# Mutating a minibinder against ribosome-binding factor A

The target, bacterial ribosome-binding factor A: MSHHRQQRVASLIKKLVSELLQKEIKDPRIGFVSVTDVEVSGDLRHAKVFVSILDGDKEETMEALQSAEGFVRTEIGNEIRLRHTPEVIFRYDDSIEKGARIFEILEDINQDETDEE

The starting minibinder, 85 residues long: DLMEELRAKMDNLMVEIQQAAISDDNKIYLRNLVQQMKKWFMKRMQKAADSGKGPAEVLAIWENLYRRGNKSMQKVRNIVKEEEQ

The predicted pose of the binder on its target:
Amino acid sequence: MSHHRQQRVASLIKKLVSELLQKEIKDPRIGFVSVTDVEVSGDLRHAKVFVSILDGDKEETMEALQSAEGFVRTEIGNEIRLRHTPEVIFRYDDSIEKGARIFEILEDINQDETDEE
Amino acid sequence: DLMEELRAKMDNLMVEIQQAAISDDNKIYLRNLVQQMKKWFMKRMQKAADSGKGPAEVLAIWENLYRRGNKSMQKVRNIVKEEEQ
Repeated sequence: MSHHRQQRVASLIKKLVSELLQKEIKDPRIGFVSVTDVEVSGDLRHAKVFVSILDGDKEETMEALQSAEGFVRTEIGNEIRLRHTPEVIFRYDDSIEKGARIFEILEDINQDETDEE
Repeated sequence: DLMEELRAKMDNLMVEIQQAAISDDNKIYLRNLVQQMKKWFMKRMQKAADSGKGPAEVLAIWENLYRRGNKSMQKVRNIVKEEEQ
């Protein structure tokens, strides 16, 4: 029943945070970071923002993102009309680093493709 | 100039991905990722050029971004290599 609201809020947060990371956050420890997923708690009080780091040191980048959680929360409250603005928690997504195929996230299975070539 | 060199390298990486022996889904995903990465680096280099900073300071910023861009491209190449048959 409330699953649609969680998904909608997660989608809005993903879009906003992606834009903030590209445009507004000026911390030099944050390089090129991709938001891979957002999970919002059932009560809408917490948002886990999963990130993949393509440019930057993992530890420095995660520290900078964590120090920016308050700023990001404020921007969510400014841009998305919610009764309570969720707490923001950045989490590292290591799927690229471990060689896991990202297609599980973006999966559109091509049944005609073969490996003969 | 470092900005155009990096742009050309990222354009070439997108061509390399398209020609690689990897799934079409991976080609689509990785090319889009490199395109977003290219836009990110070009924007930062342009912003430094437009900043009013002196030429030596702009060059130092550009050199830093160029090195980082090459590292990021290598991460993508490693993924392509892992996925090739």

The site includes target loop residues Gly31, Phe32, Leu54 and Asp55, along with Gln22 and Ile96 on the target's helices. The binder meets this surface with helices 2 and 3. Every structure and binding effect described here is computed, not measured.

Each step mutates the running best, initially the starting design, and is compared with it. Residues belong to the binder unless marked as the target's.

## Step 1: Lysine in place of Asp24

Asp24, on helix 2, has no lasting contact with the target. What does reversing its charge do?

Prediction: The variant comes out ahead, and Lys24 joins the running best. The lysine finds no steady partner either, so contacts do not explain the gain.

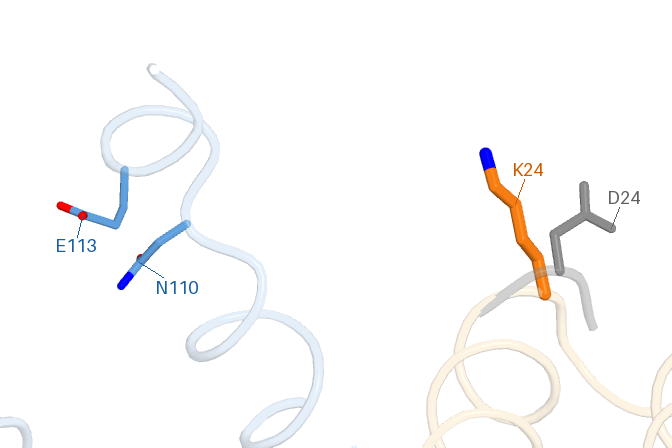
Lysine in place of Asp24, with the old side chain gray, the new one orange, and target residues Asn110 and Glu113 blue. These views use one predicted model apiece and draw its polar contacts as dashes; the discussion ignores those that don't recur across predictions.

## Step 2: Aspartate in place of Lys39, glutamate in place of Lys47

Neither of these helix 2 lysines engages the target steadily. What happens when both become acidic?

Prediction: The pair is predicted to stabilize the complex and is carried forward. In a shifted pose, Asp39 grazes target Gln22, Glu47 grazes target Lys26, and Trp40 gains packing against target Gln22. An acid may suit the surroundings of target Lys26 better than another lysine, but neither mutation is tested alone.

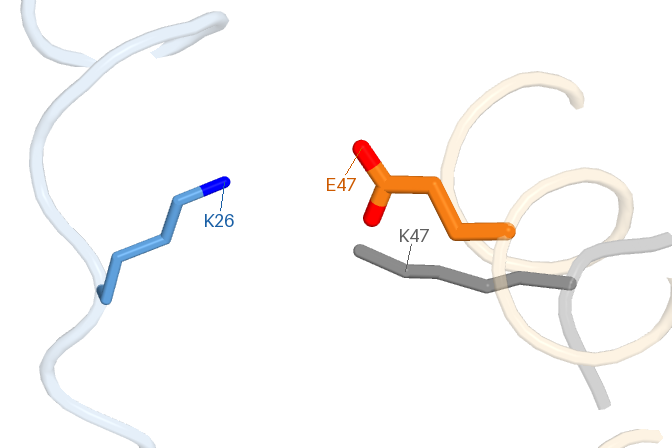
Glutamate in place of Lys47, with target Lys26.

## Step 3: Tyrosine in place of Phe41

Phe41, on helix 2, lies against target Asp55. How does an added hydroxyl fare?

Prediction: Tyrosine comes out far behind and is dropped. It keeps the packing and hydrogen-bonds to target Asp55, but the binder shifts, and Trp40 trades target Gln22 for target Asp55. Accommodating the hydroxyl may cost more than the new bond returns.

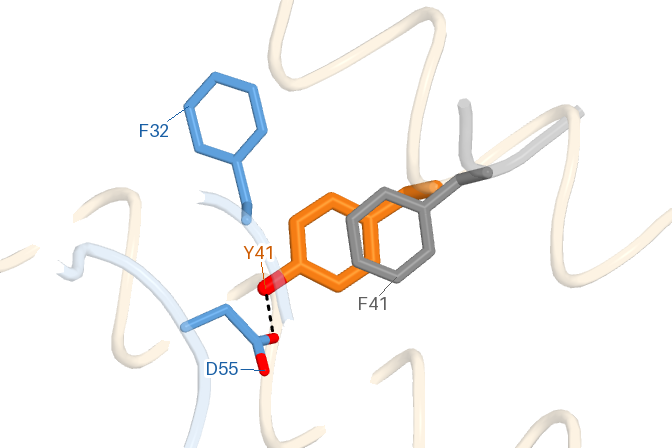
Tyrosine in place of Phe41, with target Phe32 and Asp55.

## Step 4: Threonine in place of Tyr29, valine in place of Met37

On helix 2, Tyr29 brushes target Thr36 and Ile96, while Met37 rests on target Phe32. What do shorter, branched side chains do here?

Prediction: They greatly destabilize the modelled complex, and neither is kept. The binder can no longer be placed reliably. Both replacements have less reach and branch at the beta carbon, which helices disfavor, so either could contribute.

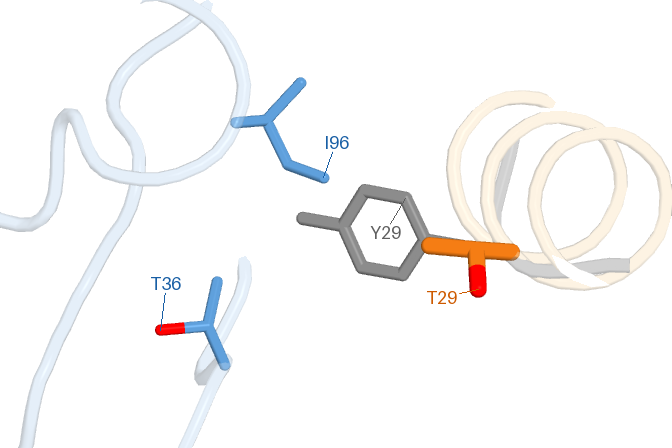
Threonine in place of Tyr29, overlaid on the earlier pose, with target Thr36 and Ile96.

## Step 5: Histidine in place of Lys75, asparagine in place of Gln85

Lys75, on helix 3, leans on target Leu54, while Gln85 ends the chain without a steady partner. How does changing both compare?

Prediction: The variant falls behind the running best and is set aside. His75 packs against target Leu54 and Glu97, and Asn85 stays free. The pose moves and Trp40 loses target Gln22, which may outweigh the added contact.

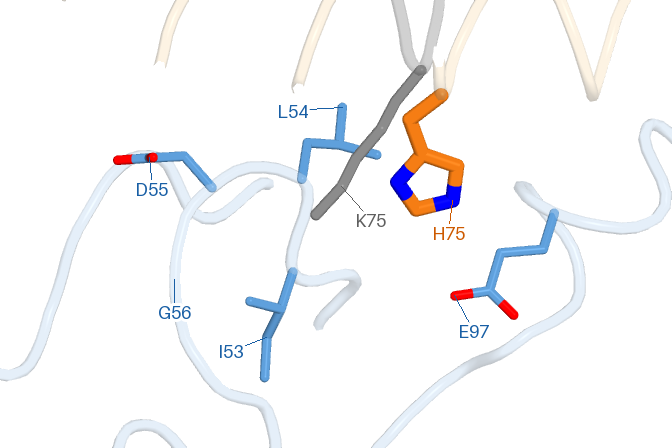
Histidine in place of Lys75, with target Ile53, Leu54, Asp55, Gly56 and Glu97.

## Step 6: Serine in place of Phe41

The ring of Phe41 sits against target Asp55. What follows if a small polar group replaces it?

Prediction: Serine comes out far behind, with no dependable pose, so Phe41 stays. Together with the tyrosine result, this suggests that the position needs nonpolar bulk, even beside a charged target residue.

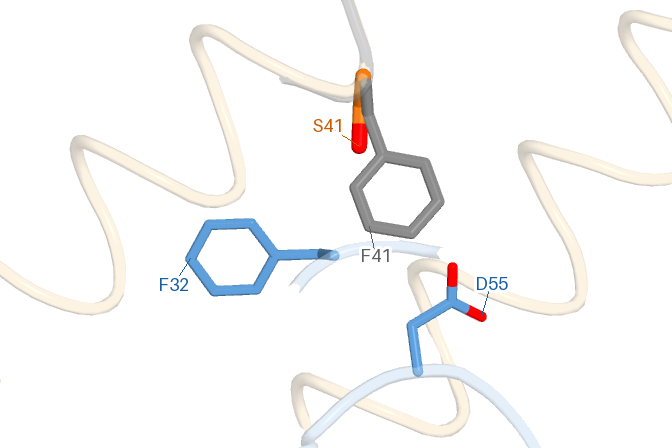
Serine in place of Phe41, overlaid on the earlier pose, with target Phe32 and Asp55.

## Step 7: Leucine in place of Lys43, lysine in place of Glu82

Lys43, on helix 2, skims target Gln22 and Lys23. Glu82, on helix 3, skims target Arg101 and Glu104. What comes of changing these peripheral residues?

Prediction: A large stabilization is predicted, and both mutations enter the running best. Leu43 keeps the same faint contacts, while Lys82 hydrogen-bonds to the backbone of target Glu97. As the pose shifts, Asp25 meets target Phe103, Glu83 meets target Gly99, and Arg44 regains a hydrogen bond to the backbone of target Gln22. The broader interface plausibly explains the gain, which belongs to the pair.

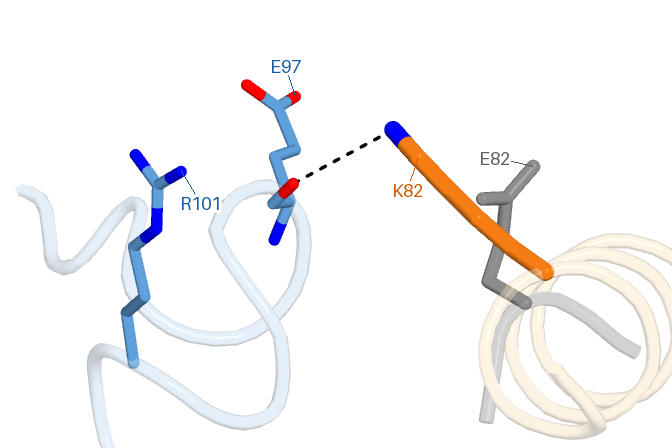
Lysine in place of Glu82, with target Glu97 and Arg101.

## Step 8: Glutamate in place of Pro55, aspartate in place of Asn78

Both residues lie on helix 3 without steady target contacts. Does adding acids here matter?

Prediction: The variant comes out about level and is not adopted. Neither new side chain engages the target, which probably explains the indifference.

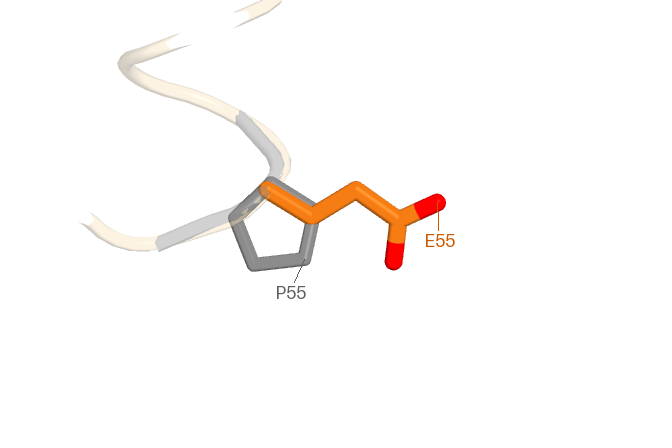
Glutamate in place of Pro55, with the old binder overlaid on the new pose and no target residue near enough to draw.

## Step 9: Lysine in place of Tyr29

Tyr29 now packs against target Ile96. How does a flexible, charged side chain compare?

Prediction: Lysine is predicted to destabilize the complex, so tyrosine remains. Lys29 makes no lasting contact, and Asp25 loses target Phe103. The aromatic ring probably covers the nonpolar isoleucine better.

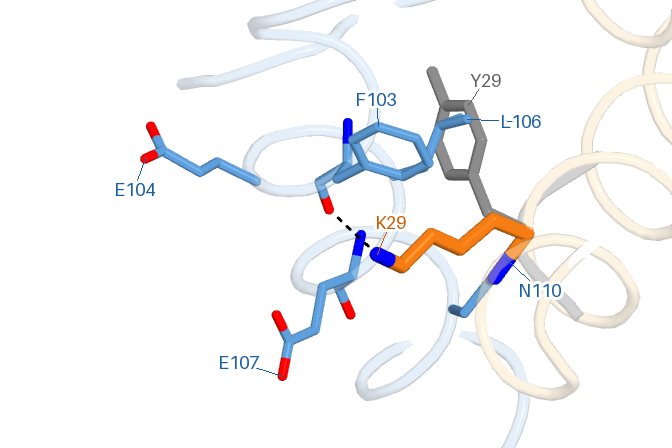
Lysine in place of Tyr29, with the old binder overlaid on the new pose beside target Phe103, Glu104, Leu106, Glu107 and Asn110.

## Step 10: Serine in place of Trp40, asparagine in place of Ser72

Trp40, on helix 2, spans target Gln22, Gly31 and Phe32. Ser72, on helix 3, hydrogen-bonds to the backbone of target Leu54. What if the first shrinks and the second grows?

Prediction: The pair lands far behind and is discarded. No trustworthy pose emerges. Serine cannot cover the surface that tryptophan does, a likely cause, though asparagine may also disturb the backbone bond.

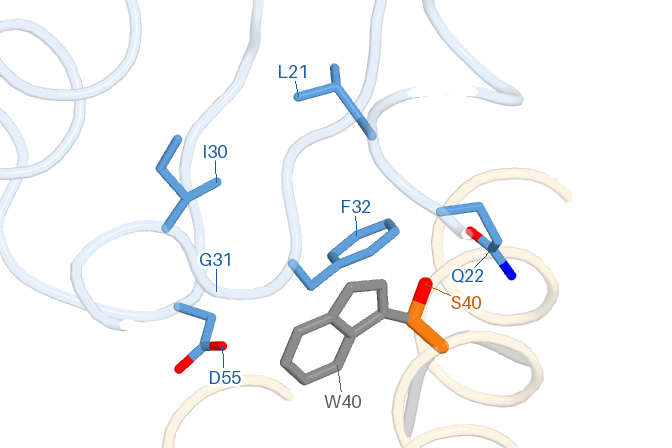
Serine in place of Trp40, overlaid on the earlier pose, with target residues including Gln22, Gly31 and Phe32.

## Step 11: Proline in place of Asp25, valine in place of Leu33

Along helix 2, Asp25 touches target Phe103, and Leu33 nestles against target Phe32 and Leu54. How does this combination fare?

Prediction: It comes out behind, leaving the running best unchanged. Pro25 loses its contact, Val33 only brushes target Phe32, Ser34 and Leu54, and Lys75 loses a hydrogen bond to the backbone of target Leu54. Valine's shorter reach and proline's constrained backbone are both plausible causes.

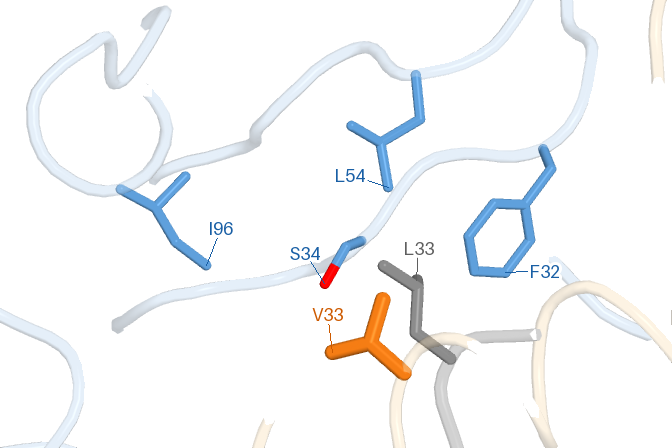
Valine in place of Leu33, with target Phe32, Ser34, Leu54 and Ile96.

## Step 12: Glycine in place of Arg68

Arg68, on helix 3, lies against target Asp55 and forms a salt bridge with it. What does removing the side chain do?

Prediction: Glycine strongly destabilizes the modelled complex and is not kept. Gly68 hardly reaches target Asp55, and Glu83 leaves target Gly99, although Phe41 gains target Phe32. The lost salt bridge and packing are the likely cost, perhaps compounded by glycine loosening the helix.

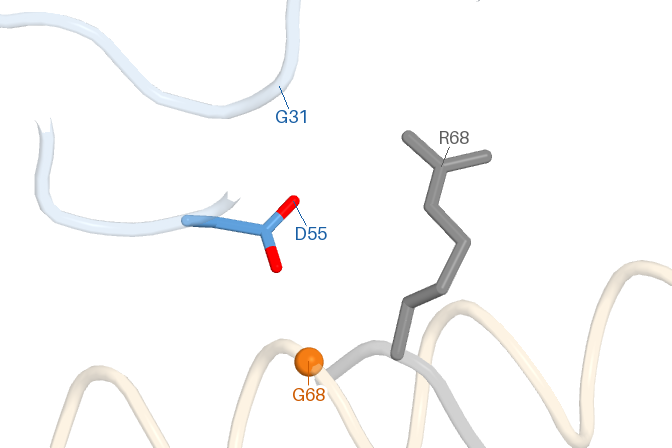
Glycine in place of Arg68, with target Gly31 and Asp55.

## Step 13: Arginine in place of Gln36

Gln36, on helix 2, rests on target Phe32. What changes with a longer, positive side chain?

Prediction: The two designs roughly tie, and Gln36 stays. Arg36 keeps the packing and adds hydrogen bonds with target Ser34 and, through backbone, target Gln22. Leu43 also settles against target Lys23. However, the shifted pose loses the Asp25 and Glu83 contacts and the Lys75 hydrogen bond, so gains and losses may cancel.

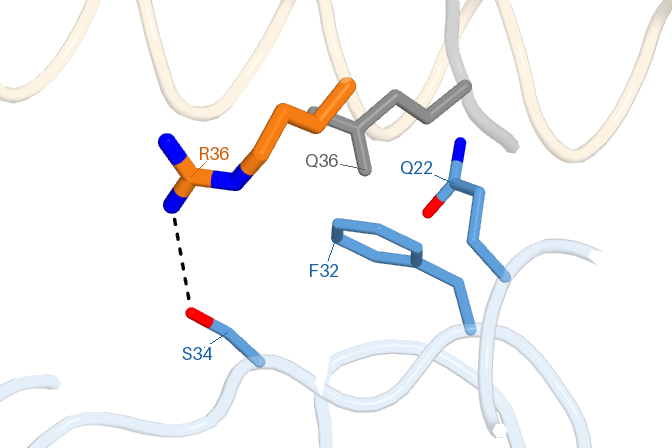
Arginine in place of Gln36, with target Gln22, Phe32 and Ser34.

## Step 14: Leucine in place of Lys75

Lys75 packs against target Leu54 and hydrogen-bonds to its backbone. How does a purely nonpolar residue compare?

Prediction: Computed stability is about unchanged, and lysine is retained. Leu75 preserves the packing without the bond, while the pose shifts and Asp25 leaves target Phe103. Aliphatic contact may matter more here than charge.

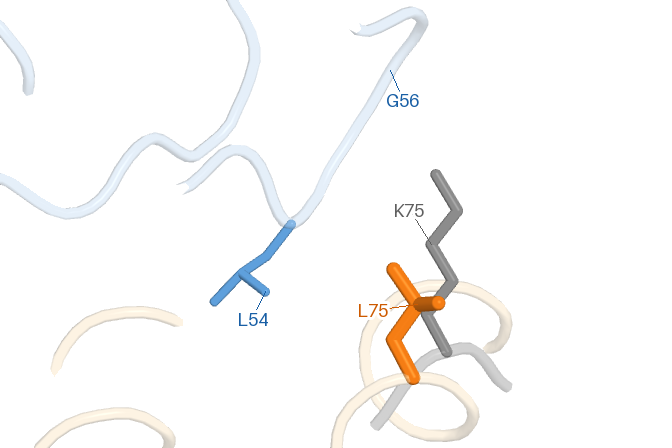
Leucine in place of Lys75, with target Leu54 and Gly56.

## Step 15: Glutamine in place of Met37, asparagine in place of Arg68

Met37 now contacts target Phe32 and Leu54, and Arg68 pairs with target Asp55. What do neutral amides do at these positions?

Prediction: The variant comes out far behind and is dropped. Its placement is uncertain, so new contacts cannot be read. Glutamine brings polarity to a nonpolar patch and asparagine cannot form a salt bridge, and either might account for the result.

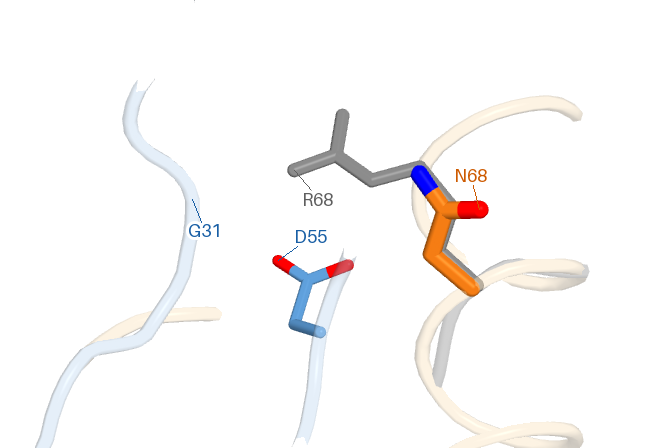
Asparagine in place of Arg68, overlaid on the earlier pose, with target Gly31 and Asp55.

## Step 16: Alanine in place of Asp39, serine in place of Glu83

Asp39 grazes target Gln22, while Glu83, on helix 3, sits against target Gly99. What is the effect of trimming both acids?

Prediction: The variant runs about even with the running best, which stands. Ala39 still grazes target Gln22, and Ser83 lightly touches target Gly99 and Phe103. The Asp25 contact and Lys75 hydrogen bond also disappear, suggesting that these peripheral interactions contribute little.

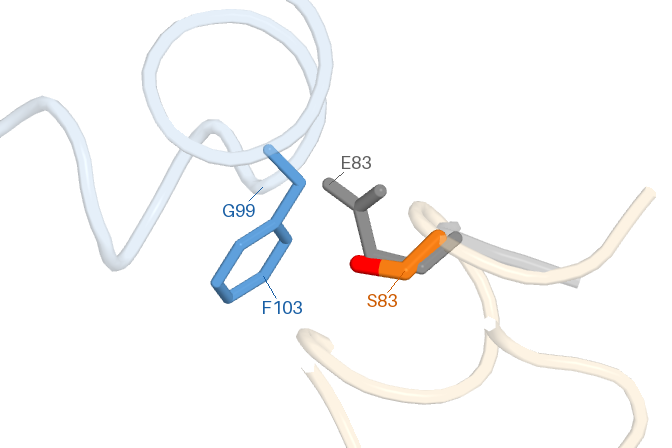
Serine in place of Glu83, with the old binder overlaid on the new pose beside target Gly99 and Phe103.

## Step 17: Proline in place of Asp25, methionine in place of Arg68

Asp25 meets target Phe103, and Arg68 bridges to target Asp55. What happens with proline at one position and a long, uncharged chain at the other?

Prediction: A large destabilization is predicted, with no reliable pose, and neither mutation is kept. Losing the positive charge would fit the other results at position 68, although proline's share cannot be separated.

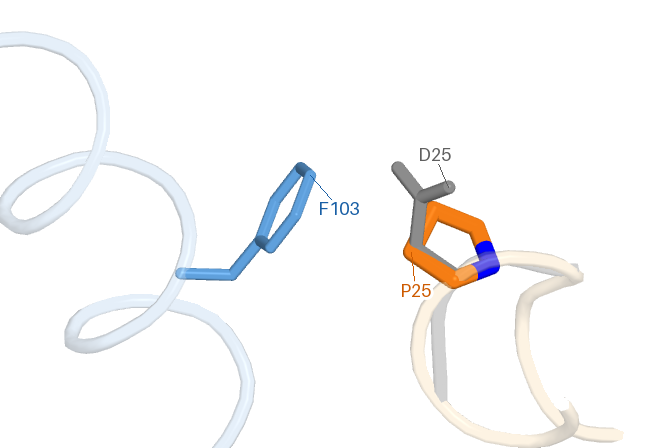
Proline in place of Asp25, overlaid on the earlier pose, with target Phe103.

## Step 18: Lysine in place of Leu33

Leu33 packs against target Phe32 and Leu54. How does a longer chain with a charged tip fare?

Prediction: Lysine comes out far behind, so Leu33 remains. Lys33 hydrogen-bonds to target Ser34 but gives up the nonpolar packing, which the polar bond apparently cannot replace.

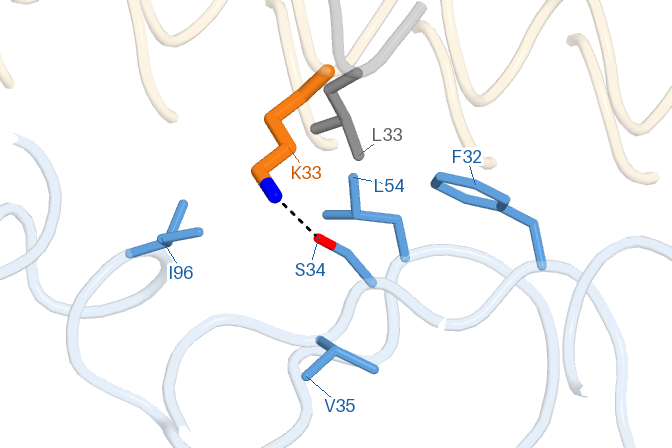
Lysine in place of Leu33, with target Phe32, Ser34, Val35, Leu54 and Ile96.

## The overall best and what the target wants

The overall best is the design from step 7: DLMEELRAKMDNLMVEIQQAAISKDNKIYLRNLVQQMKDWFMLRMQEAADSGKGPAEVLAIWENLYRRGNKSMQKVRNIVKKEEQ

It carries Lys24, Asp39, Leu43, Glu47 and Lys82, and comes out far ahead of the start in the prediction. Its interface is confidently modelled and includes a salt bridge between Glu47 and target Lys26.

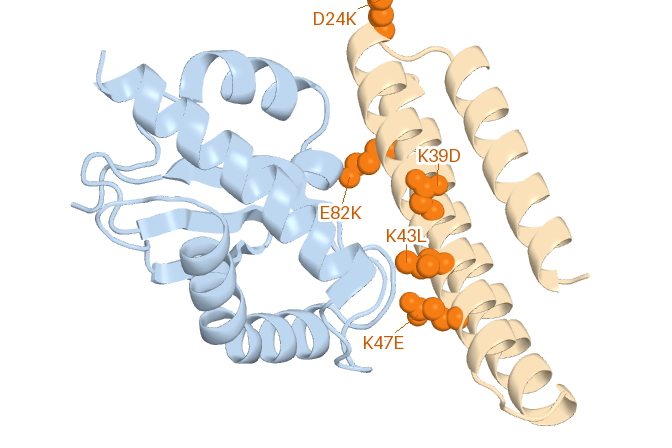
The whole final complex, with the target pale blue, the binder pale orange, and side chains that differ from the start as orange spheres.

The predictions favor a nonpolar face on helix 2: leucine at 33 against target Phe32 and Leu54, phenylalanine at 41 against target Asp55, and tyrosine at 29 against target Ile96. Met37 and Trp40 appear to complete this face around target Phe32, though they are changed only alongside other mutations.

On helix 3, the predictions favor arginine at 68, paired with target Asp55, and accept either lysine or leucine at 75 against target Leu54. Around the rim they favor Lys24, Asp39 together with Glu47, and Leu43 together with Lys82.

They weigh against shrinking the central side chains, putting lysine at 29 or 33, and removing the arginine at 68. An added hydrogen bond, as seen at 33, 36 and 41, brings no predicted gain when existing packing is lost along with it.